Designing a nanobody against FlgN

The target is flagellar protein FlgN from Planococcaceae: MSEQGTTMLHYMSELLDVAQKKQQAIVNREVTELDLLNKQEITLLKQLSQFERQSLTEVSEDVGSELVRYQLALREQLKVNEELLRDALQFTQHMLSQLTEQNDSPGYQPRQAQVQSRPMAFDHKA

The starting nanobody, numbered sequentially like the target: QVQLQESGGGLVQAGGSLRLSCAASGNTLGILSSGWYRQAPGKEREFVAAIFVLGETDYADSVKGRFTISRDNAKNTVYLQMNSLKPEDTAVYYCASLLGAYWGQGTQVTVSS

Predicted complex (target, then binder):
């Protein structure tokens, strides 16, 4: 197995690990951890891009099939994470519209909404 | 198993245009780099264009300004738009993915004077 193939597999494994941790951070409403994980993800993607640009060398079919497996797993994990975030956003928007409606006054522009500190995991309380 | 299928080759007059497509089975063209290479009779295979994980592109000097690589992740397809074609562009064009782990069978592009 080439050093190049091993490095590519490492980056893909790290991206999947970060994506899995992001799911937990979303479910557990850990906003600071999610922000850190987003930064880690961006760093890994930049490193992967730089490595690919340096190394347009063929990898073996064995390495290629492992890269495919990681790519598919990563896509599925990112889809799950996107759906969790979309659900949390829709809930927050609904709650904000109810607070804004209660606080409206004639001739007054909407103010910044008052937001509960209960993001994605809110449906566990319902 | 990944399979890459090129299409869009053919015979064209110099100055003309062609658009090559590379479709992948198994949803495998999204994240990692994809590219186009070509091989003329009696010559070594040469790099033409690549698109990388963040969408950055790179081109061989001989095709810059005339060829454009692009990707449609929803269709799992990579494209090569070839404009202002020259007889020197005559070659079999190959799609490659995953750092060259997978190659297509190639499509013939012939540019006549």
């Amino acid at each position: 197995m080439s050093e190049q193939g091993t490095t590519m597999l490492h980056y893909m494994s790290e991206l999947l690990d970060v994506a899995q941790k992001k799911q937990q951070a979303i479910v557990n409403r850990e906003v600071t951890e999610l922000d850190l994980l987003n930064k880690q993800e961006i760093t890994l993607l930049k490193q992967l891009s730089q490595f690919e640009r340096q190394s347009l060398t063929e990898v073996s079919e064995d390495v290629g099939s492992e890269l495919v497996r990681y790519q598919l797993a990563l896509r599925e994990q990112l889809k799950v994470n996107e759906e969790l975030l979309r659900d949390a956003l829709q809930f927050t928007q609904h709650m904000l519209s109810q607070l804004t409606e209660q606080n409206d006054s004639p001739g007054y522009q909407p103010r910044q909404a008052q937001v509960q500190s209960r993001p994605m995991a809110f449906d566990h309380k319902a | 198993q990944v399979q890459l299928q090129e299409s869009g080759g053919g015979l064209v007059q110099a100055g003309g245009s062609l658009r090559l497509s590379c479709a992948a089975s198994g949803n495998t063209l999204g994240i990692l780099s994809s590219g186009w290479y070509r091989q003329a009779p009696g010559k070594e295979r040469e790099f033409v264009a690549a698109i990388f994980v963040l969408g950055e592109t790179d081109y061989a000097d001989s095709v810059k300004g005339r060829f454009t690589i692009s990707r449609d992740n929803a269709k799992n397809t990579v494209y090569l738009q070839m404009n202002s074609l020259k007889p020197e562009d005559t070659a079999v064009y190959y799609c490659a993915s995953l750092l060259g782990a997978y190659w297509g069978q190639g499509t013939q592009v012939t540019v006549s004077s």

Every structure and outcome here is a computed prediction, and none rests on measured binding.

Is a mutant that changes the binder's Asn27 to Ser, Leu54 to Phe and Leu98 to Val bad news for binding? Prediction: yes, modelled binding suffers. Asn27, in CDR1, lies against the target's Arg75 with a backbone hydrogen bond. Leu54, in CDR2, rests on the target's Leu45, Lys46 and Ser49, while Leu98, in CDR3, only grazes the surface. The mutant cannot be placed reliably, and no single change can be blamed. The starting sequence remains the working design.

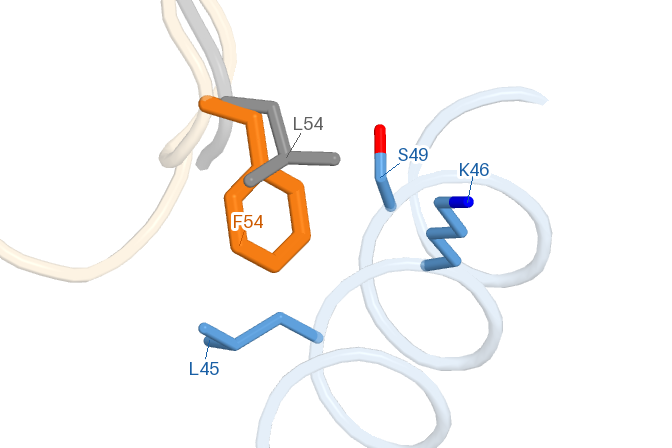
Leu54 to Phe, overlaid on the earlier pose near the target's Leu45, Lys46 and Ser49, with the old side chain gray, the new one orange and target residues blue. Dashes in these pictures mark polar contacts in a single prediction; a bond that most other predictions lack is treated as absent in the text.

Does changing Leu54 to Ile, Leu98 to Phe and Leu99 to Arg tighten or loosen the complex? Prediction: neither, the modelled complex holds about as well. Ile54 keeps the target's Leu45 and Ser49 but loses Lys46, and Phe98 reaches its Leu67. In CDR3, Leu99 touched the target's Met8, Glu52 and Val59; Arg99 touches Met8 and Leu56 and hydrogen-bonds to the backbone of Ser55, Thr57 and Val59. The binder's Ser33 loses a backbone bond, so gains and losses may cancel. The changes are dropped.

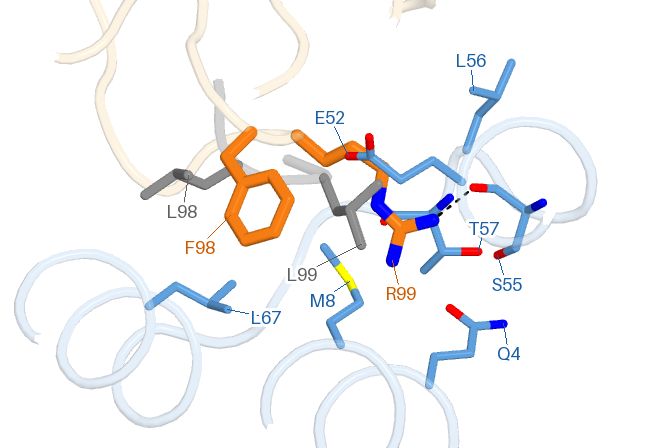
Leu99 to Arg and Leu98 to Phe, with the target's Met8, Ser55, Leu56, Thr57 and Leu67.

Would you expect Leu98 to Ile alone to help the binder engage the target? Prediction: yes, it should help. Leu98 merely brushed the target, whereas Ile98 settles against its Leu67 and Val68. Isoleucine branches closer to the backbone, which probably suits this hydrophobic patch. The binder's Ile31 and Asn73 also gain backbone hydrogen bonds to the target's Gln71 and Arg75, respectively. This mutant becomes the working design.

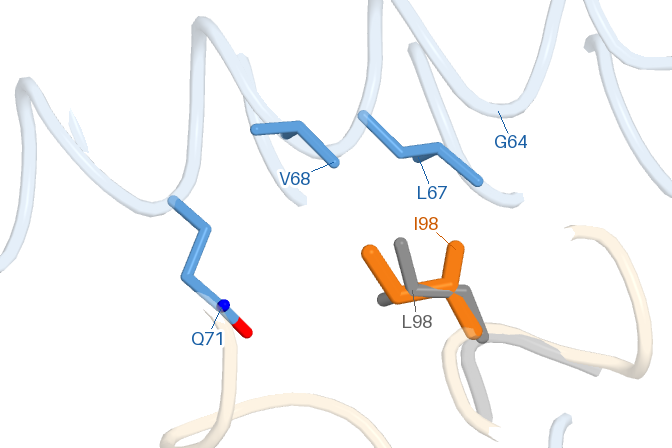
Leu98 to Ile, with the target's Gly64, Leu67, Val68 and Gln71.

Does Gly100 to Ala give the target a stronger partner than the working design? Prediction: no, a weaker one. Gly100, in CDR3, skims the target's Glu58, and alanine makes no lasting contact. Hydrogen bonds from the binder's Ile31, Asn73 and Asn76 to the target's Gln71 and Arg75 disappear. The loop may need a backbone shape that glycine adopts more easily, and Gly100 stays.

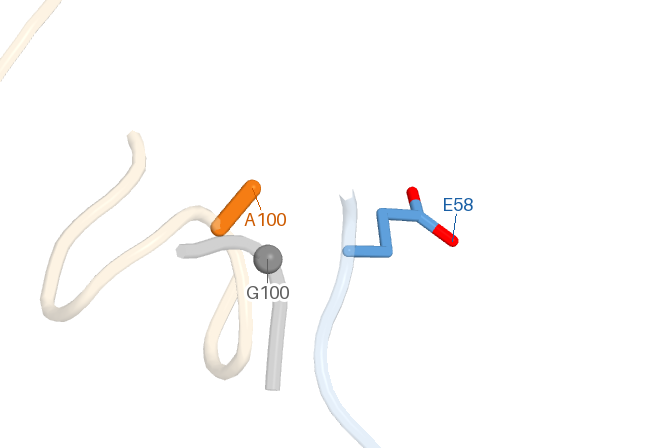
Gly100 to Ala, with the target's Glu58.

How would you characterise the effect of Glu56 to Gln? Prediction: unfavourable, as computed binding suffers. The binder's Glu56, in CDR2, hydrogen-bonds to the target's Ser49. Glutamine is similar in size but uncharged, and it fails to hold that contact; the same distant bonds to the target's Gln71 and Arg75 go too. A charged carboxylate may be the better acceptor here, and Glu56 is retained.

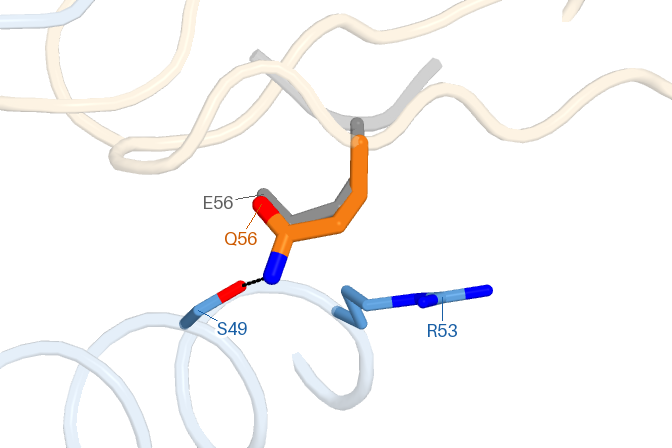
Glu56 to Gln, with the target's Ser49 and Arg53.

Is Leu54 to Phe, on its own, bad news for binding? Prediction: yes, modelled binding suffers badly. Leucine fits against the target's Leu45, Lys46 and Ser49, but with phenylalanine no dependable binding arrangement emerges. A broad, rigid ring probably cannot take leucine's place against this helix. The working design keeps Leu54.

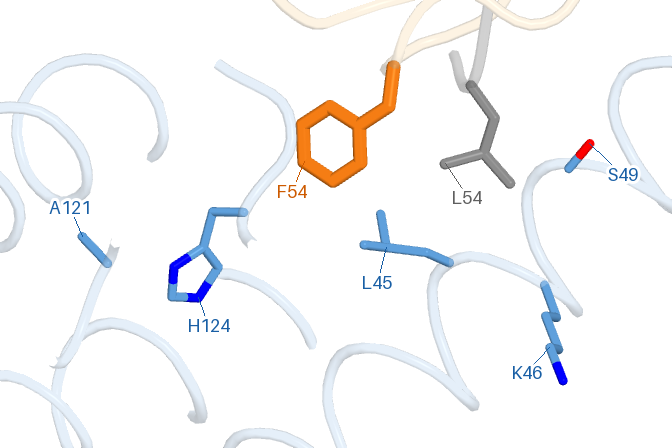
Leu54 to Phe, with the target's Leu45, Lys46 and Ser49.

In the model, does Glu56 to Thr tighten or loosen the complex? Prediction: it loosens it greatly. Where glutamate bonded to the target's Ser49, threonine leaves the whole binder's position uncertain. Both replacements tried here can form hydrogen bonds, so polarity alone seems insufficient. Glutamine lacks the charge, and threonine lacks the reach as well, which may explain its larger penalty. Glu56 stays.

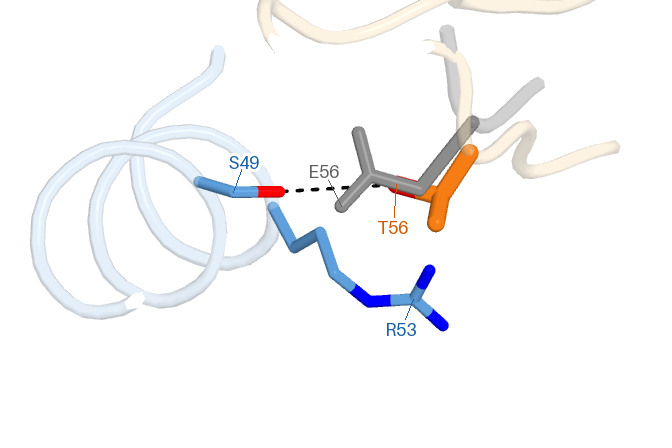
Glu56 to Thr, with the target's Ser49 and Arg53.

Would you expect Leu54 to Tyr to help engagement? Prediction: no, it should hinder it severely. Leucine's fit against the target's Leu45, Lys46 and Ser49 again gives way to a complex that cannot be modelled with confidence. Adding a hydroxyl does not rescue the ring, which suggests that the problem is bulk or shape. The change is discarded.

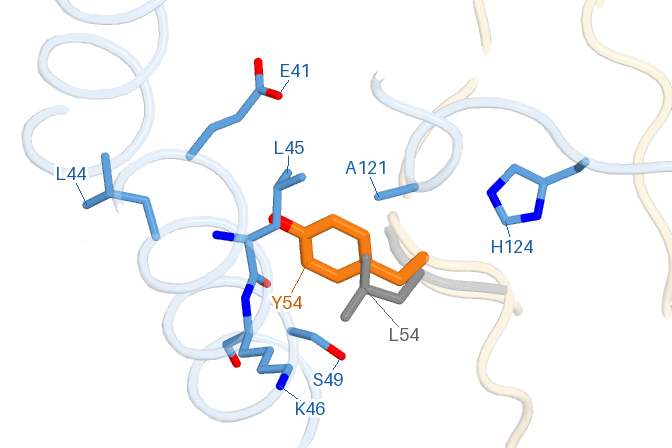
Leu54 to Tyr, overlaid on the earlier pose near the target's Leu45, Lys46 and Ser49.

Do Gly26 to Arg, Phe52 to Lys and Leu54 to Met together make a stronger partner? Prediction: no, a weaker one. In CDR2, Phe52 lay across the target's Glu52, Arg53 and Leu56; lysine instead touches Ser49 and forms a salt bridge with Glu52. Neither Met54 nor Arg26, in CDR1, holds a contact. The binder shifts, its Asp58 pairing with the target's Arg53 while its Leu32 leaves the target's Leu48 and Leu67. The new salt bridges apparently do not repay the lost hydrophobic contacts, and none of the changes is kept.

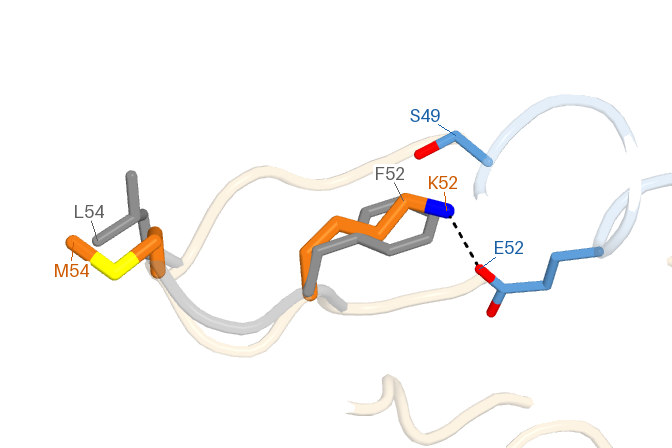
Phe52 to Lys and Leu54 to Met near the target's Ser49 and Glu52, with the old binder overlaid on the new pose.

What is the effect of Gly30 to Arg, Gly100 to Arg and Ala101 to Leu? Prediction: unfavourable, as computed binding suffers. All three small residues sat just at the surface: Gly30, in CDR1, by the target's Gln71 and Arg75, Gly100 by its Glu58, and Ala101, in CDR3, by its Val59, Ser60 and Gly64. The mutant has no trustworthy placement. Crowding is plausible, though the changes cannot be judged separately, and all are dropped.

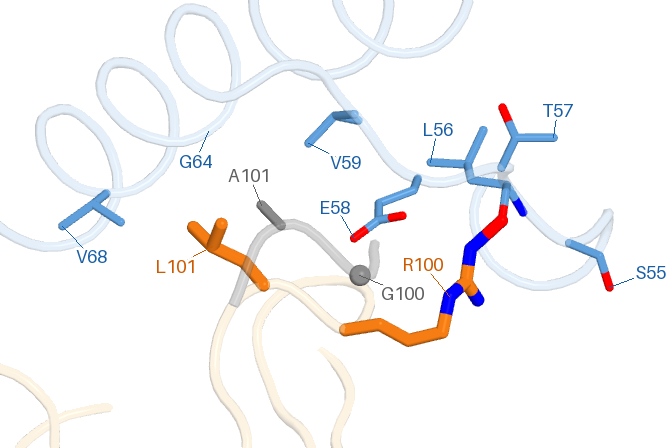
Gly100 to Arg and Ala101 to Leu, with the target's Glu58, Val59 and Gly64.

Is Phe52 to Met bad news for binding? Prediction: yes, modelled binding falls sharply. Phenylalanine covers the target's Glu52, Arg53 and Leu56, and with methionine no reliable complex is found. Both are hydrophobic, so the flat, rigid ring probably matters, giving the long target side chains a face to lie on. Phe52 remains.

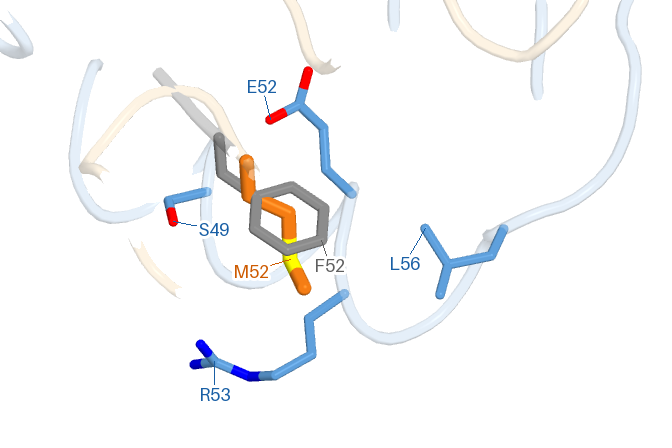
Phe52 to Met, with the target's Ser49, Glu52, Arg53 and Leu56.

Does Leu99 to Gly tighten or loosen the modelled complex? Prediction: it tightens it. Leu99 leaned on the target's Met8 and Val59 and made a backbone hydrogen bond with Val59. Glycine only brushes Met8, Glu52 and Thr57, so the contacts do not explain the gain; a freer CDR3 backbone is one possibility. Gly99 joins Ile98 in the working design.

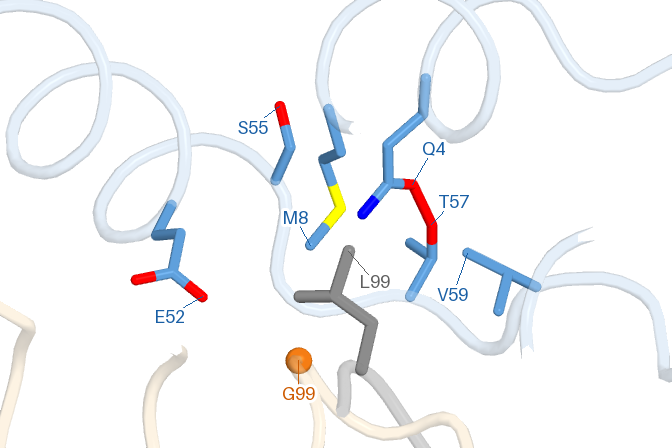
Leu99 to Gly, with the target's Met8, Glu52, Thr57 and Val59.

Would you expect Thr28 to Pro to help engagement? Prediction: no, engagement seems about the same. This CDR1 position keeps its backbone hydrogen bond to the target's Gln71, and the proline ring adds contact with Leu72 and Arg75. However, the binder's Asn27, Leu29 and Asn73 lose their backbone bonds to that arginine. The trade appears even, and the working design is unchanged.

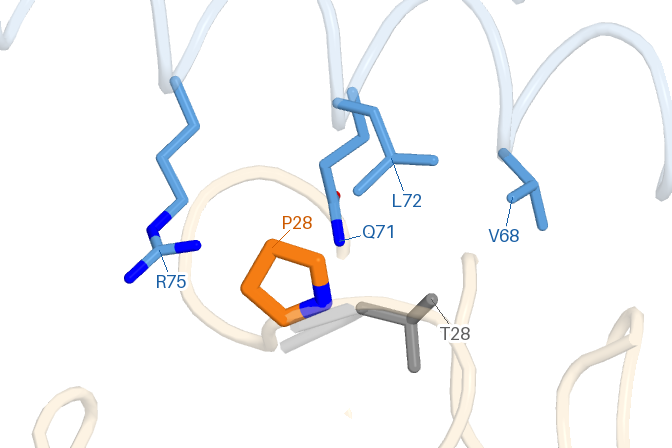
Thr28 to Pro, with the target's Val68, Gln71, Leu72 and Arg75.

Do Gly26 to Asn, Leu29 to Ser and Asp58 to Tyr give the target a stronger partner? Prediction: no, a much weaker one. In CDR1, Gly26 grazed the target's Leu72 and Leu29 made a backbone bond to its Arg75; in CDR2, Asp58 lay just within reach of its Arg53. The mutant cannot be positioned with confidence. Losing a loop-supporting leucine or a charge near arginine could matter, but neither is isolated. All three are set aside.

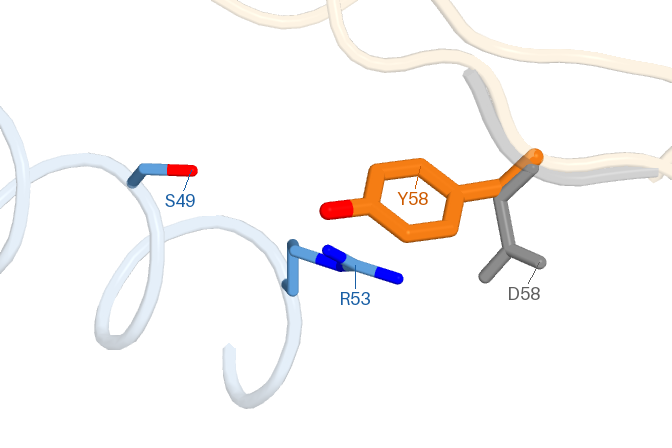
Asp58 to Tyr, overlaid on the earlier pose near the target's Ser49 and Arg53.

How does Ile98 to Gly affect binding? Prediction: very unfavourably, with a large computed loss. Isoleucine sat against the target's Leu67 and Val68, whereas glycine scarcely reaches Leu67 and Gln71. CDR1 also suffers: Thr28 and Leu29 lose backbone bonds, and Ile31 leaves the target's Leu74. Unlike its neighbour at 99, this position seems to need a hydrophobic side chain, so Ile98 stays.

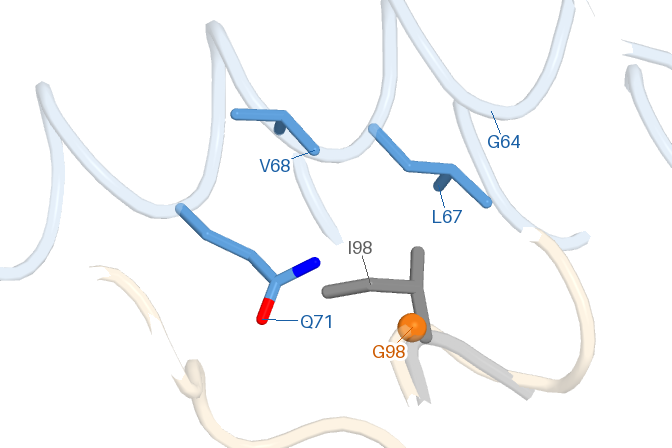
Ile98 to Gly, with the target's Gly64, Leu67, Val68 and Gln71.

Is combining Thr28 to Pro, Ser33 to Tyr and Ser34 to Thr, all in CDR1, bad news for binding? Prediction: no, modelled binding rises. Pro28 again adds contact with the target's Leu72 and Arg75. Tyr33 keeps serine's backbone bond to the target's Glu52 and trades the side-chain bond for contact with Glu52 and Leu56 and a hydrogen bond to Thr57's backbone. Position 34 makes no lasting contact either way. The binder's framework Arg45 gains a salt bridge with the target's Glu58, though some CDR1 backbone bonds go. Proline alone was neutral, so tyrosine is a plausible contributor, but it is not tested separately. All three enter the working design.

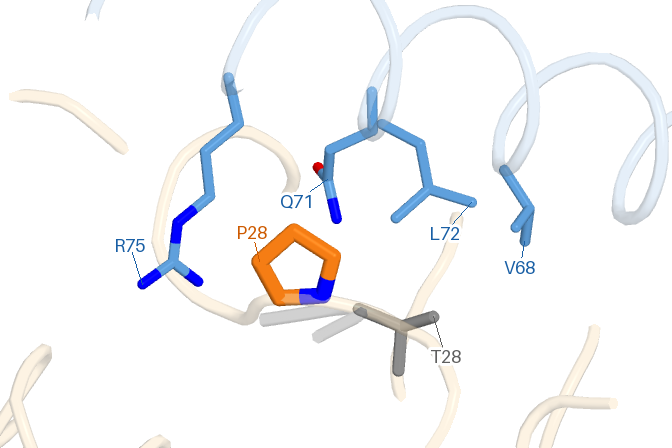
Thr28 to Pro, with the target's Val68, Gln71, Leu72 and Arg75.

Does Asn27 to Thr tighten or loosen the modelled complex? Prediction: it tightens it. Both residues touch the target's Val68 and hydrogen-bond to its Gln71, so the contacts alone do not account for the improvement. Threonine's methyl group may suit the valine better while its hydroxyl remains available for bonding. Thr27 is carried forward.

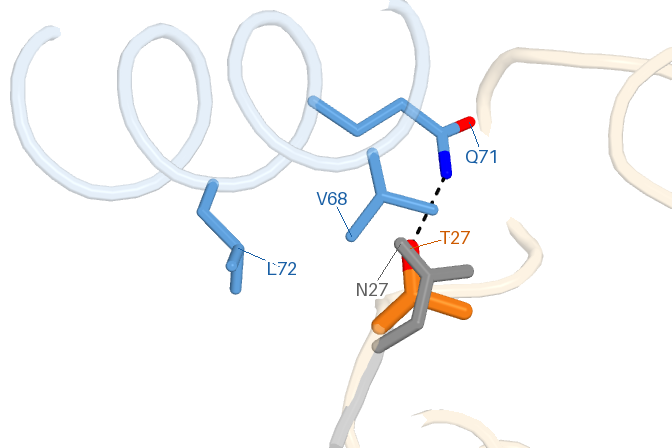
Asn27 to Thr, with the target's Val68, Gln71 and Leu72.

Would you expect Ile31 to Val to help engagement? Prediction: no, engagement seems essentially unaffected. Ile31, in CDR1, spans the target's Met12 and Leu74. The shorter valine keeps only Met12, while the binder's Pro28 picks up contact with the target's Leu72. A slightly smaller hydrophobic residue appears tolerable, but the working design keeps isoleucine.

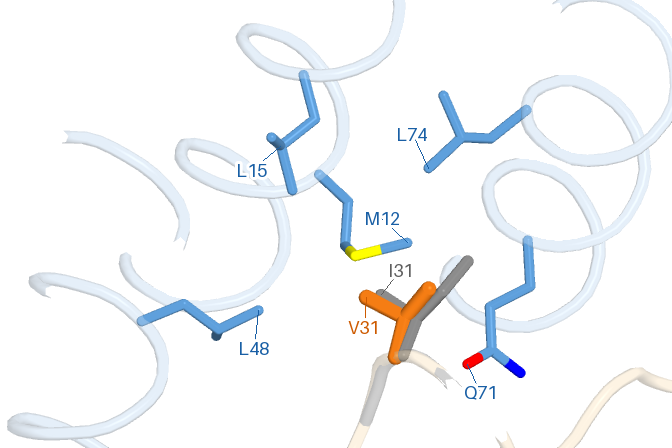
Ile31 to Val, with the target's Met12 and Leu74.

The best design overall carries Asn27 to Thr, Thr28 to Pro, Ser33 to Tyr, Ser34 to Thr, Leu98 to Ile and Leu99 to Gly. It is predicted to bind far better than the start, with a confidently modelled interface.

Its sequence is: QVQLQESGGGLVQAGGSLRLSCAASGTPLGILYTGWYRQAPGKEREFVAAIFVLGETDYADSVKGRFTISRDNAKNTVYLQMNSLKPEDTAVYYCASIGGAYWGQGTQVTVSS

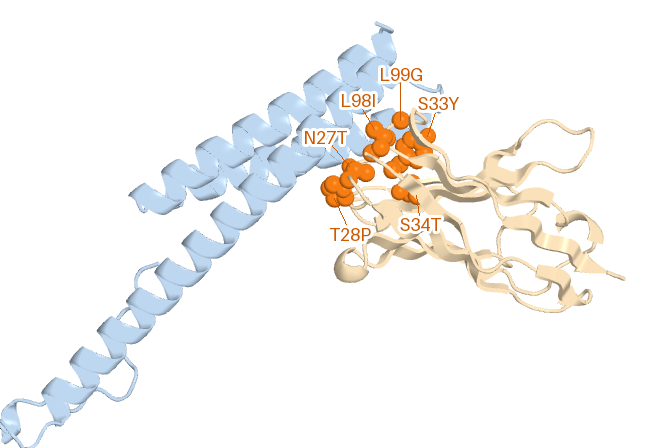
The whole final complex, with the target pale blue, the binder pale orange and side chains that differ from the start as orange spheres.

What, then, does FlgN want from a binder? The predictions favour hydrophobic cover for its helices: Ile98 against the target's Leu67 and Val68, and Ile31 and Leu32 around its Met12, Leu48, Leu67 and Leu74. They favour Thr27 beside the target's Val68 and Gln71, and the binder's Pro28, Tyr33 and Thr34 as a set.

In CDR2, the predictions favour an aromatic ring at 52 over the target's Glu52 and Arg53, a branched aliphatic residue at 54 against its Leu45, and glutamate at 56 for its Ser49. Salt bridges from the binder's Arg45 to the target's Glu58, and from the binder's Asp58 to the target's Arg53, complete the modelled interface. In CDR3 they favour glycine at 99, whose backbone bonds to the target's Val59 in the final model, and at 100. They argue against aromatic rings at 54, giving up the ring at 52 or the carboxylate at 56, and removing the side chain at 98.